Side-chain swaps in a minibinder against a DUF1871 protein

The target was a DUF1871 domain-containing protein from Gammaproteobacteria.

Target sequence: MKTEERRLFKEIASILWNDWDPIGVNDGENDWDDEYDSYVPEIFRLALEGRDASKIARYLSSSIEQNMGLSASLQHDMKIAHKIVEAKVRIFG

Starting binder sequence: SLLEKLEEALKEAEFFEKSPYEKNRRLAKIFLIVVERAIKEGDIKEVEVVVKFYLNKFLMIKKMMQ

This is the structural model for those sequences.
């Protein structure tokens, strides 16, 4: 795996844990920092394919609803998706 | 009723907190985090969404463990 790809994969995982956290488990008491790791591969694929933020945001929202049983905010998930696209642009130049 | 489903889901969560499997114990704790948040915020619709999802998930897991 290329250096840029490894950096992006780690950055996505960090964004999901630190900025997304729809369940609210990143509370300083739980060390379940793997809770969102299963979502990283698809987000990584979408980002590498040059998919826009709206496709990433819809995946985030669908994951909240279908896998976590929560109501999603597409507005918030668009904000997270933009952070991911910005990281891809920053890392890959 | 929503109250009846909430009581049932809380009972299932208590059972799952004692599971030998970490993933099941975590599932129960996650339910408590999200349902308590919805209750504290007074978001009755979210309480219903959360309770229906997690009760079904607890019961499905129990059925698969037979």
């Amino acid at each position: 795996m290329k250096t840029e790809e490894r950096r992006l994969f780690k950055e996505i995982a960090s964004i999901l844990w630190n900025d997304w956290d729809p369940i609210g488990v990143n509370d300083g008491e739980n060390d379940w920092d793997d809770e969102y790791d299963s979502y990283v591969p698809e987000i990584f694929r979408l980002a590498l394919e040059g998919r826009d933020a709206s496709k990433i945001a819809r995946y985030l929202s669908s994951s909240i609803e279908q896998n976590m049983g929560l109501s999603a905010s597409l507005q918030h998930d668009m904000k997270i998706a933009h952070k991911i696209v910005e990281a891809k642009v920053r890392i890959f130049g | 009723s929503l109250l009846e489903k909430l009581e049932e889901a809380l009972k299932e969560a208590e059972f799952f907190e004692k599971s030998p499997y970490e993933k099941n114990r975590r599932l129960a704790k996650i339910f408590l985090i999200v349902v308590e948040r919805a209750i504290k915020e007074g978001d009755i619709k979210e309480v219903e969404v959360v309770v229906k999802f997690y009760l079904n998930k607890f019961l499905m897991i129990k059925k698969m463990m037979q």

All structures and effects described here came from computational prediction, not measurement, and real binding may differ.

Round 1 made the double swap Ile30Arg/Tyr54Trp in the starting binder. Ile30, on helix 2, had rested against target Ile23, while Tyr54, on helix 3, had packed against target Met68 and hydrogen-bonded to its backbone. After the swaps, the binder showed a large loss in predicted affinity. It could not be placed reliably on the target, and neither swap could be blamed alone.

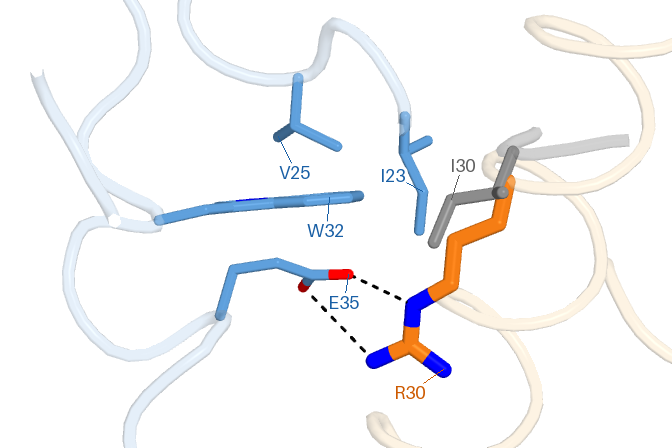
Ile30Arg beside target Ile23, Val25, Trp32 and Glu35, with the old side chain gray, the new one orange and target residues blue. Dashes in these pictures mark polar contacts in a single prediction; a bond that most other predictions lack is treated as absent in the text.

Round 2 tried Arg26His on helix 2, where the arginine had lain against target Trp32 and formed salt bridges with target Asp34 and Glu35. Checked in silico, it looked like a major downgrade. No dependable binding pose emerged, probably because histidine, shorter and mostly uncharged, was a poor partner for the acidic pair.

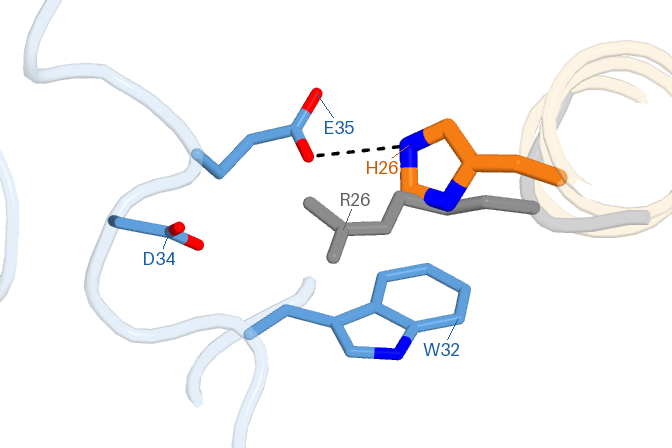
Arg26His near target Trp32, Asp34 and Glu35.

Round 3 made Val34Ala, trimming a helix 2 side chain that had packed against target Ile23 and Leu70. Predicted binding moved sharply downward. The alanine only grazed Leu70, although binder Ile33 gained packing against target Ile23 and Val25. Valine's branched side chain apparently filled a hydrophobic space that a lone methyl group could not.

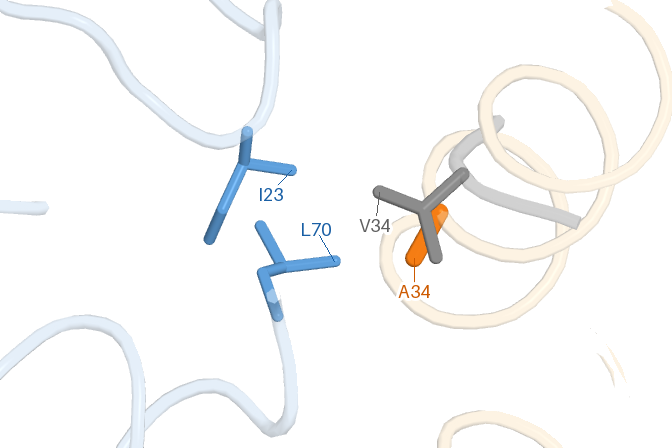
Val34Ala with target Ile23 and Leu70.

Round 4 introduced Leu3Glu on helix 1, where the leucine had made no lasting contact with the target. As far as modelled binding went, the swap was beneficial, and it was carried forward. The glutamate made no lasting contact either, so the interface did not explain the gain. A negative charge near the start of a helix can stabilize it, which may have helped.

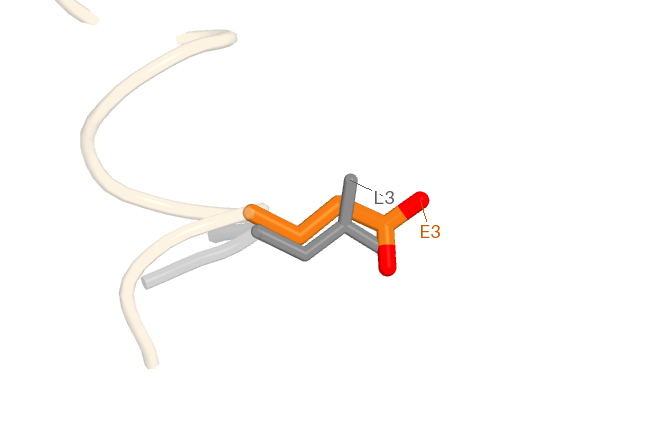
Leu3Glu, with no target residue close enough to draw.

Round 5 tested Glu4Lys/Val50Ile. Glu4, on helix 1, had no steady partner on the target, and Val50, on helix 3, had only brushed target Gly69 and Leu70. In this variant, predicted recognition of the target improved over the best design so far, and both swaps were kept. Lys4 stayed out of the interface, while Ile50 settled against Leu70. Fuller hydrophobic packing was a plausible cause, though the swaps were not tested separately.

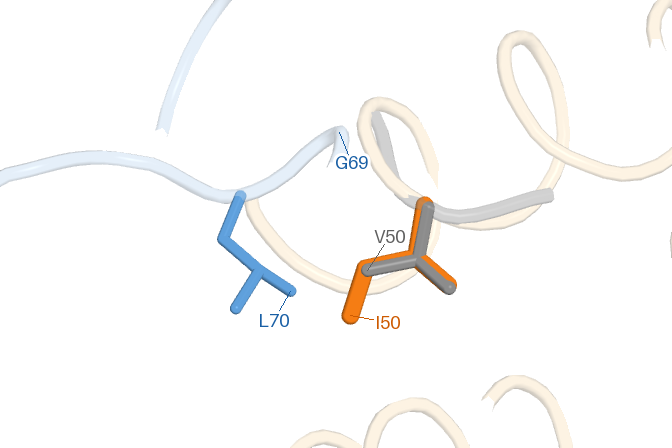
Val50Ile next to target Gly69 and Leu70.

Round 6 placed Asn24Phe on helix 2, at a position without consistent target contact. After the swap, computed affinity fell far below that of the best design so far. The phenylalanine did not engage the target, but the pose shifted. Binder Leu10 and Phe53 gained packing against target Pro41 and Gln66, respectively, and binder Lys18 formed a salt bridge with target Asp34. Meanwhile, binder Val34 came off target Ile23, and binder Glu46 lost its hydrogen bonds to target Ser71. The bulky ring may have acted indirectly, by disturbing the binder's own helices.

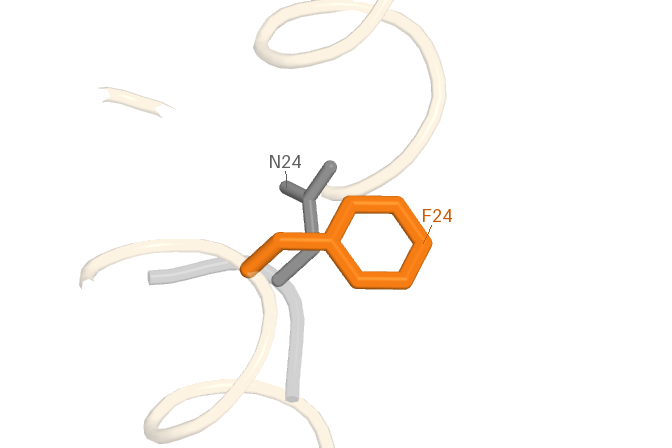
Asn24Phe, with no target residue within drawing range.

Round 7 tried Phe53Tyr on helix 3, whose ring had lain across target Asn67, Met68 and Gly69. In silico it looked like a wash, and Phe53 stayed. The tyrosine still covered Met68 and Gly69 and hydrogen-bonded to the backbone of Asn67. That bond perhaps only repaid the cost of taking the hydroxyl out of water.

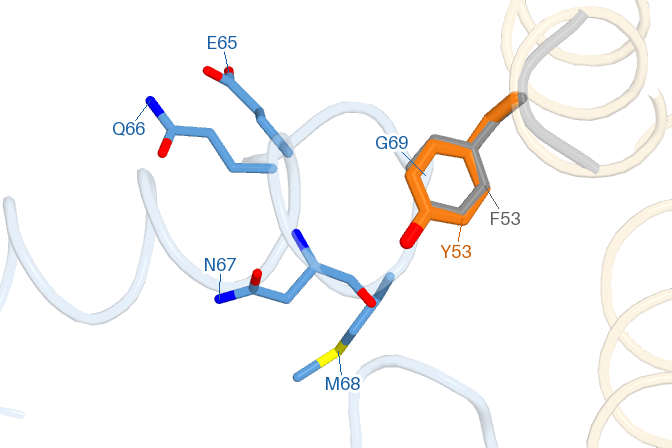
Phe53Tyr along the target stretch from Glu65 to Gly69.

Round 8 made Arg37Tyr/Lys57Tyr. Arg37, on helix 2, had hydrogen-bonded to the backbone of target Pro22 and Ile23, and Lys57, on helix 3, had scarcely reached target Asn67. The direction for predicted binding was steeply downward. The variant found no convincing position on the target. Losing the arginine's hydrogen bonds was one possible cause, but this round could not separate the swaps.

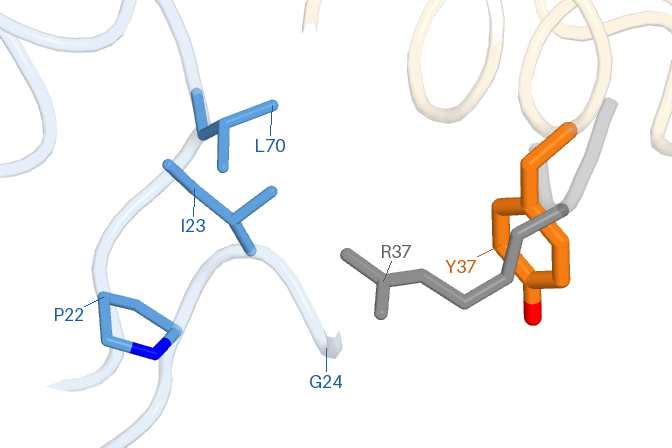
Arg37Tyr near target Pro22, Ile23, Gly24 and Leu70.

Round 9 tested Ile33Ser on helix 2, where the isoleucine had lightly touched target Ile23, Val25 and Asn30. For modelled binding, the swap was highly detrimental, and the pose became uncertain. Despite its light contacts, the isoleucine may have sheltered the neighbouring hydrophobic packing or supported the helix in a way that a small, polar serine could not.

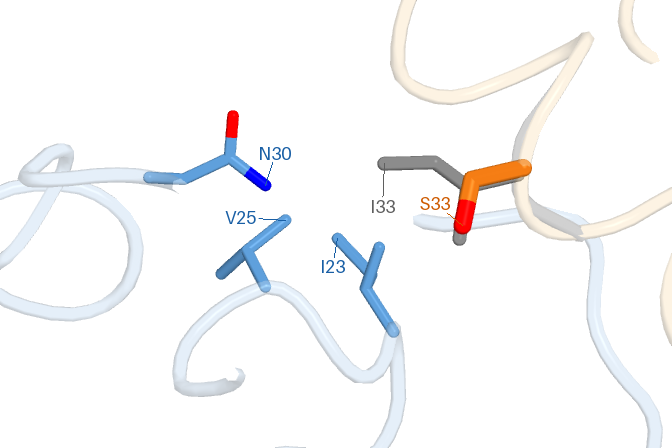
Ile33Ser laid onto the earlier design's pose, with target Ile23, Val25 and Asn30.

Round 10 introduced Glu46Phe on helix 3. The glutamate had sat against target Ser71, hydrogen-bonding to both its side chain and its backbone. In this variant, predicted recognition was far poorer than in the best design so far. No trustworthy complex was obtained. A phenyl ring cannot replace those hydrogen bonds, so the swap probably removed a polar anchor.

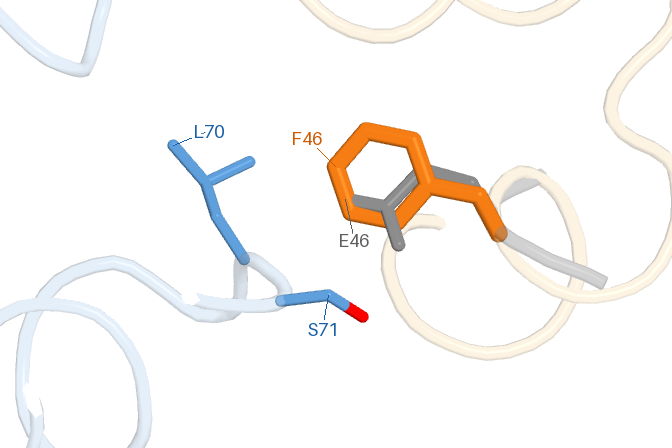
Glu46Phe laid onto the earlier design's pose, with target Leu70 and Ser71.

Round 11 made Val49Lys on helix 3, where the valine had made only glancing contact with target Gly69 and Ser71. After the swap, the binder showed a gain in predicted affinity and became the best design so far. Lys49 formed a salt bridge with target Glu65 and packed against target Leu70. Lysine's length likely served both purposes, laying its hydrocarbon stem on the leucine while its charged tip reached the acid.

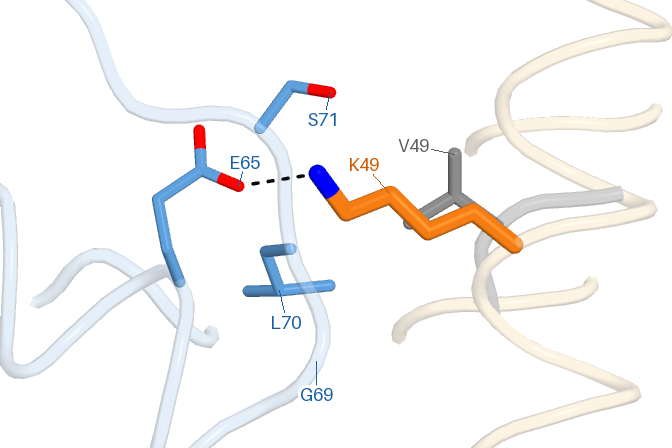
Val49Lys among target Glu65, Gly69, Leu70 and Ser71.

Round 12 tried Ile30Met, replacing a side chain that had leaned on target Ile23. Checked in silico, it came out about even and was not adopted. The methionine kept that contact and reached target Val25 and Glu35, and binder Ile33 also packed against Val25. The cost of ordering a more flexible side chain may have offset the broader packing.

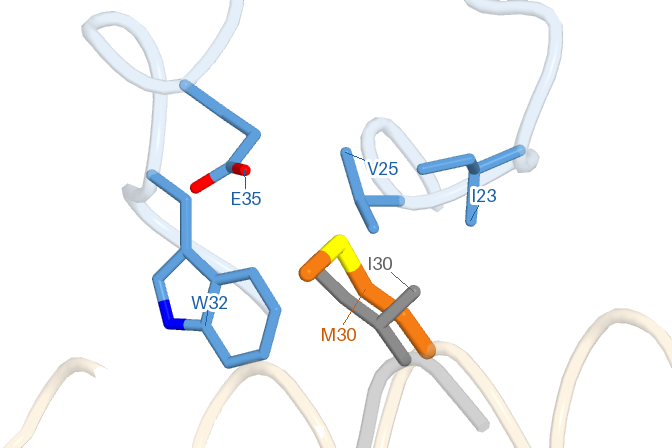
Ile30Met with target Ile23, Val25, Trp32 and Glu35.

Round 13 tested Arg26Trp, exchanging the arginine that had contacted target Trp32, Asp34 and Glu35. Predicted binding went a long way downward. The new tryptophan still packed against Trp32, but the salt bridges were gone. Together with the histidine result, this suggested that an aromatic ring could not stand in for the positive charge.

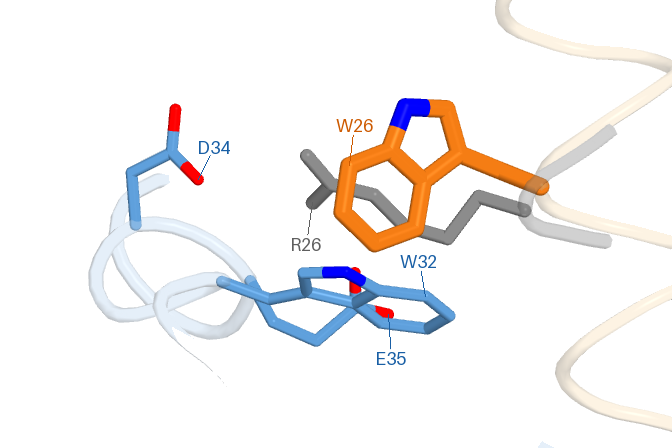
Arg26Trp beside target Trp32, Asp34 and Glu35.

Round 14 combined Ile30Arg/Phe53Val. The isoleucine had touched target Ile23, and the phenylalanine had covered target Asn67, Met68 and Gly69. As far as computed binding went, the pair was strongly detrimental. Arg30 packed against target Ile23 and Glu35 and formed a salt bridge with the latter, while Val53 retained only Gly69. Lost aromatic coverage could have been responsible, but so could a charge beside a hydrophobic patch, since Ile30Arg was also present in round 1.

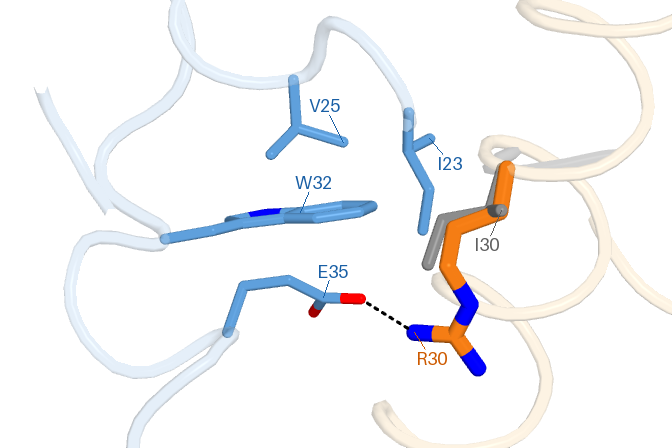
Ile30Arg near target Ile23, Val25, Trp32 and Glu35.

Round 15 made Ile33Leu, where the isoleucine had skimmed target Ile23, Gly24, Val25 and Asn30. In this variant, predicted recognition about equalled that of the best design so far, and Ile33 stayed. The leucine packed against Ile23 and Gly24. Set beside the serine result, this implied that hydrophobic bulk mattered more here than exact branching.

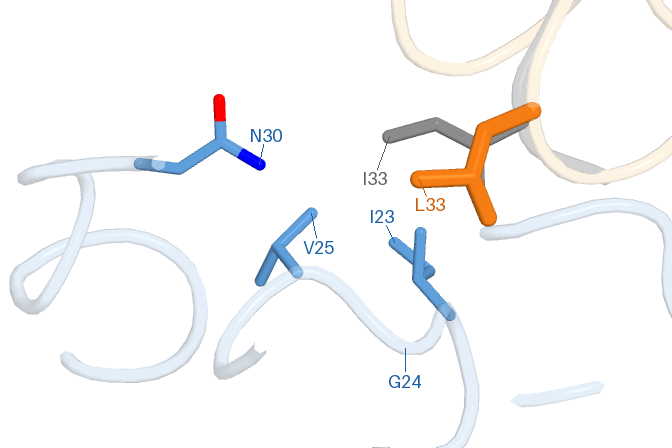
Ile33Leu with target Ile23, Gly24, Val25 and Asn30.

Round 16 introduced Ile30Tyr, again replacing the isoleucine that rested on target Ile23. After the swap, the binder showed a loss in expected affinity. The tyrosine nevertheless packed against target Ile23, Val25, Trp32 and Glu35 and hydrogen-bonded to Glu35, while binder Ile33 gained packing against Val25. These contacts did not explain the decline. Possibly the rigid ring crowded a site to which methionine could adapt.

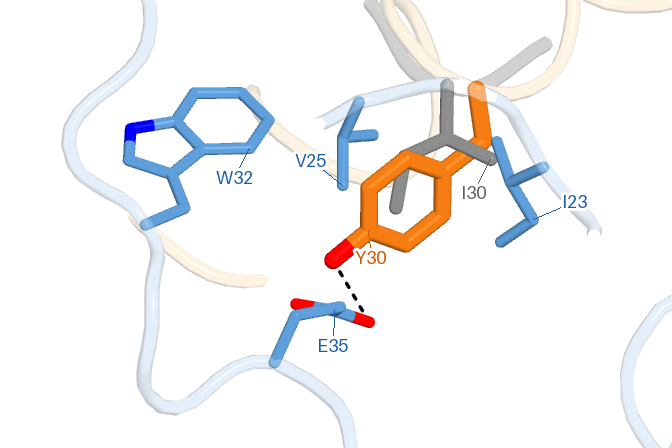
Ile30Tyr among target Ile23, Val25, Trp32 and Glu35.

Round 17 tried Arg37Tyr alone, removing the arginine that had bonded to the backbone of target Pro22 and Ile23. In silico it looked like a severe downgrade. The tyrosine held no stable contact with the target, so this swap was damaging even without Lys57Tyr. Arginine's long reach and hydrogen-bond donors probably suited the target's backbone carbonyls.

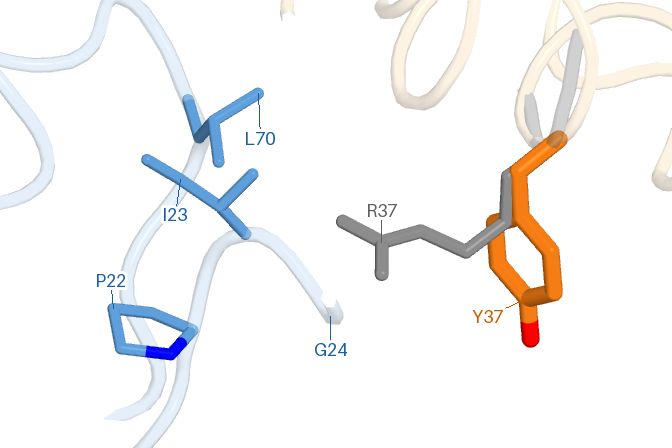
Arg37Tyr beside target Pro22, Ile23, Gly24 and Leu70.

Round 18 made Arg26Ala, cutting back the side chain that had lain on target Trp32 and paired with target Asp34 and Glu35. Modelled binding turned sharply downward, and no reliable pose was found. Like histidine and tryptophan, alanine lacked the long, positively charged side chain that this site seemed to need.

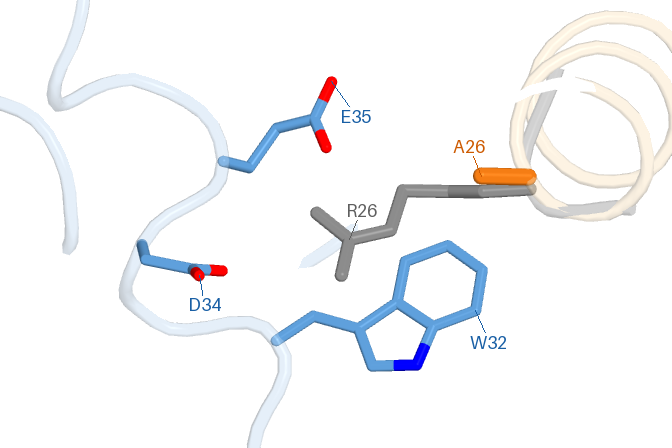
Arg26Ala with target Trp32, Asp34 and Glu35.

The best design overall came from round 11 and carried Leu3Glu/Glu4Lys/Val49Lys/Val50Ile. It was predicted to bind far better than the starting design, and its interface was modelled with confidence.

Final binder sequence: SLEKKLEEALKEAEFFEKSPYEKNRRLAKIFLIVVERAIKEGDIKEVEKIVKFYLNKFLMIKKMMQ

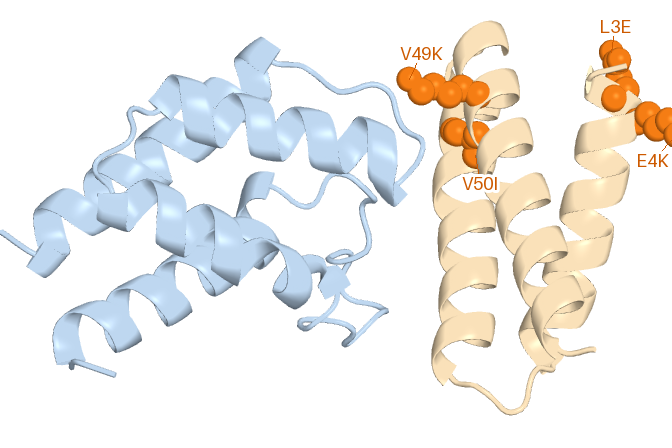
The whole final complex, with the target pale blue, the binder pale orange and side chains that differ from the start as orange spheres.

On binder helix 2, the predictions favored a hydrophobic middle flanked by arginines. Arg26 paired with target Asp34 and Glu35 and joined binder Lys29 against target Trp32, while Arg37 bonded to the target backbone at Pro22 and Ile23. Between them, aliphatic side chains suited the area around target Ile23: isoleucine or methionine at binder position 30, isoleucine or leucine at 33, and valine at 34.

On helix 3, they favored Glu46 for hydrogen bonds to target Ser71 and Lys49 for reaching target Glu65 and Leu70. Binder Ile50 also packed against Leu70, either phenylalanine or tyrosine at 53 covered target Met68 and Gly69, and binder Tyr54 held Met68, though positions 50 and 54 were never changed alone.

The predictions argued against replacing either arginine or Glu46, shrinking binder Ile33 or Val34, and placing tyrosine at 30 or phenylalanine at 24. Extra contacts were not enough by themselves, and the favored designs filled out lightly touching positions near target Leu70 while keeping the existing polar anchors intact.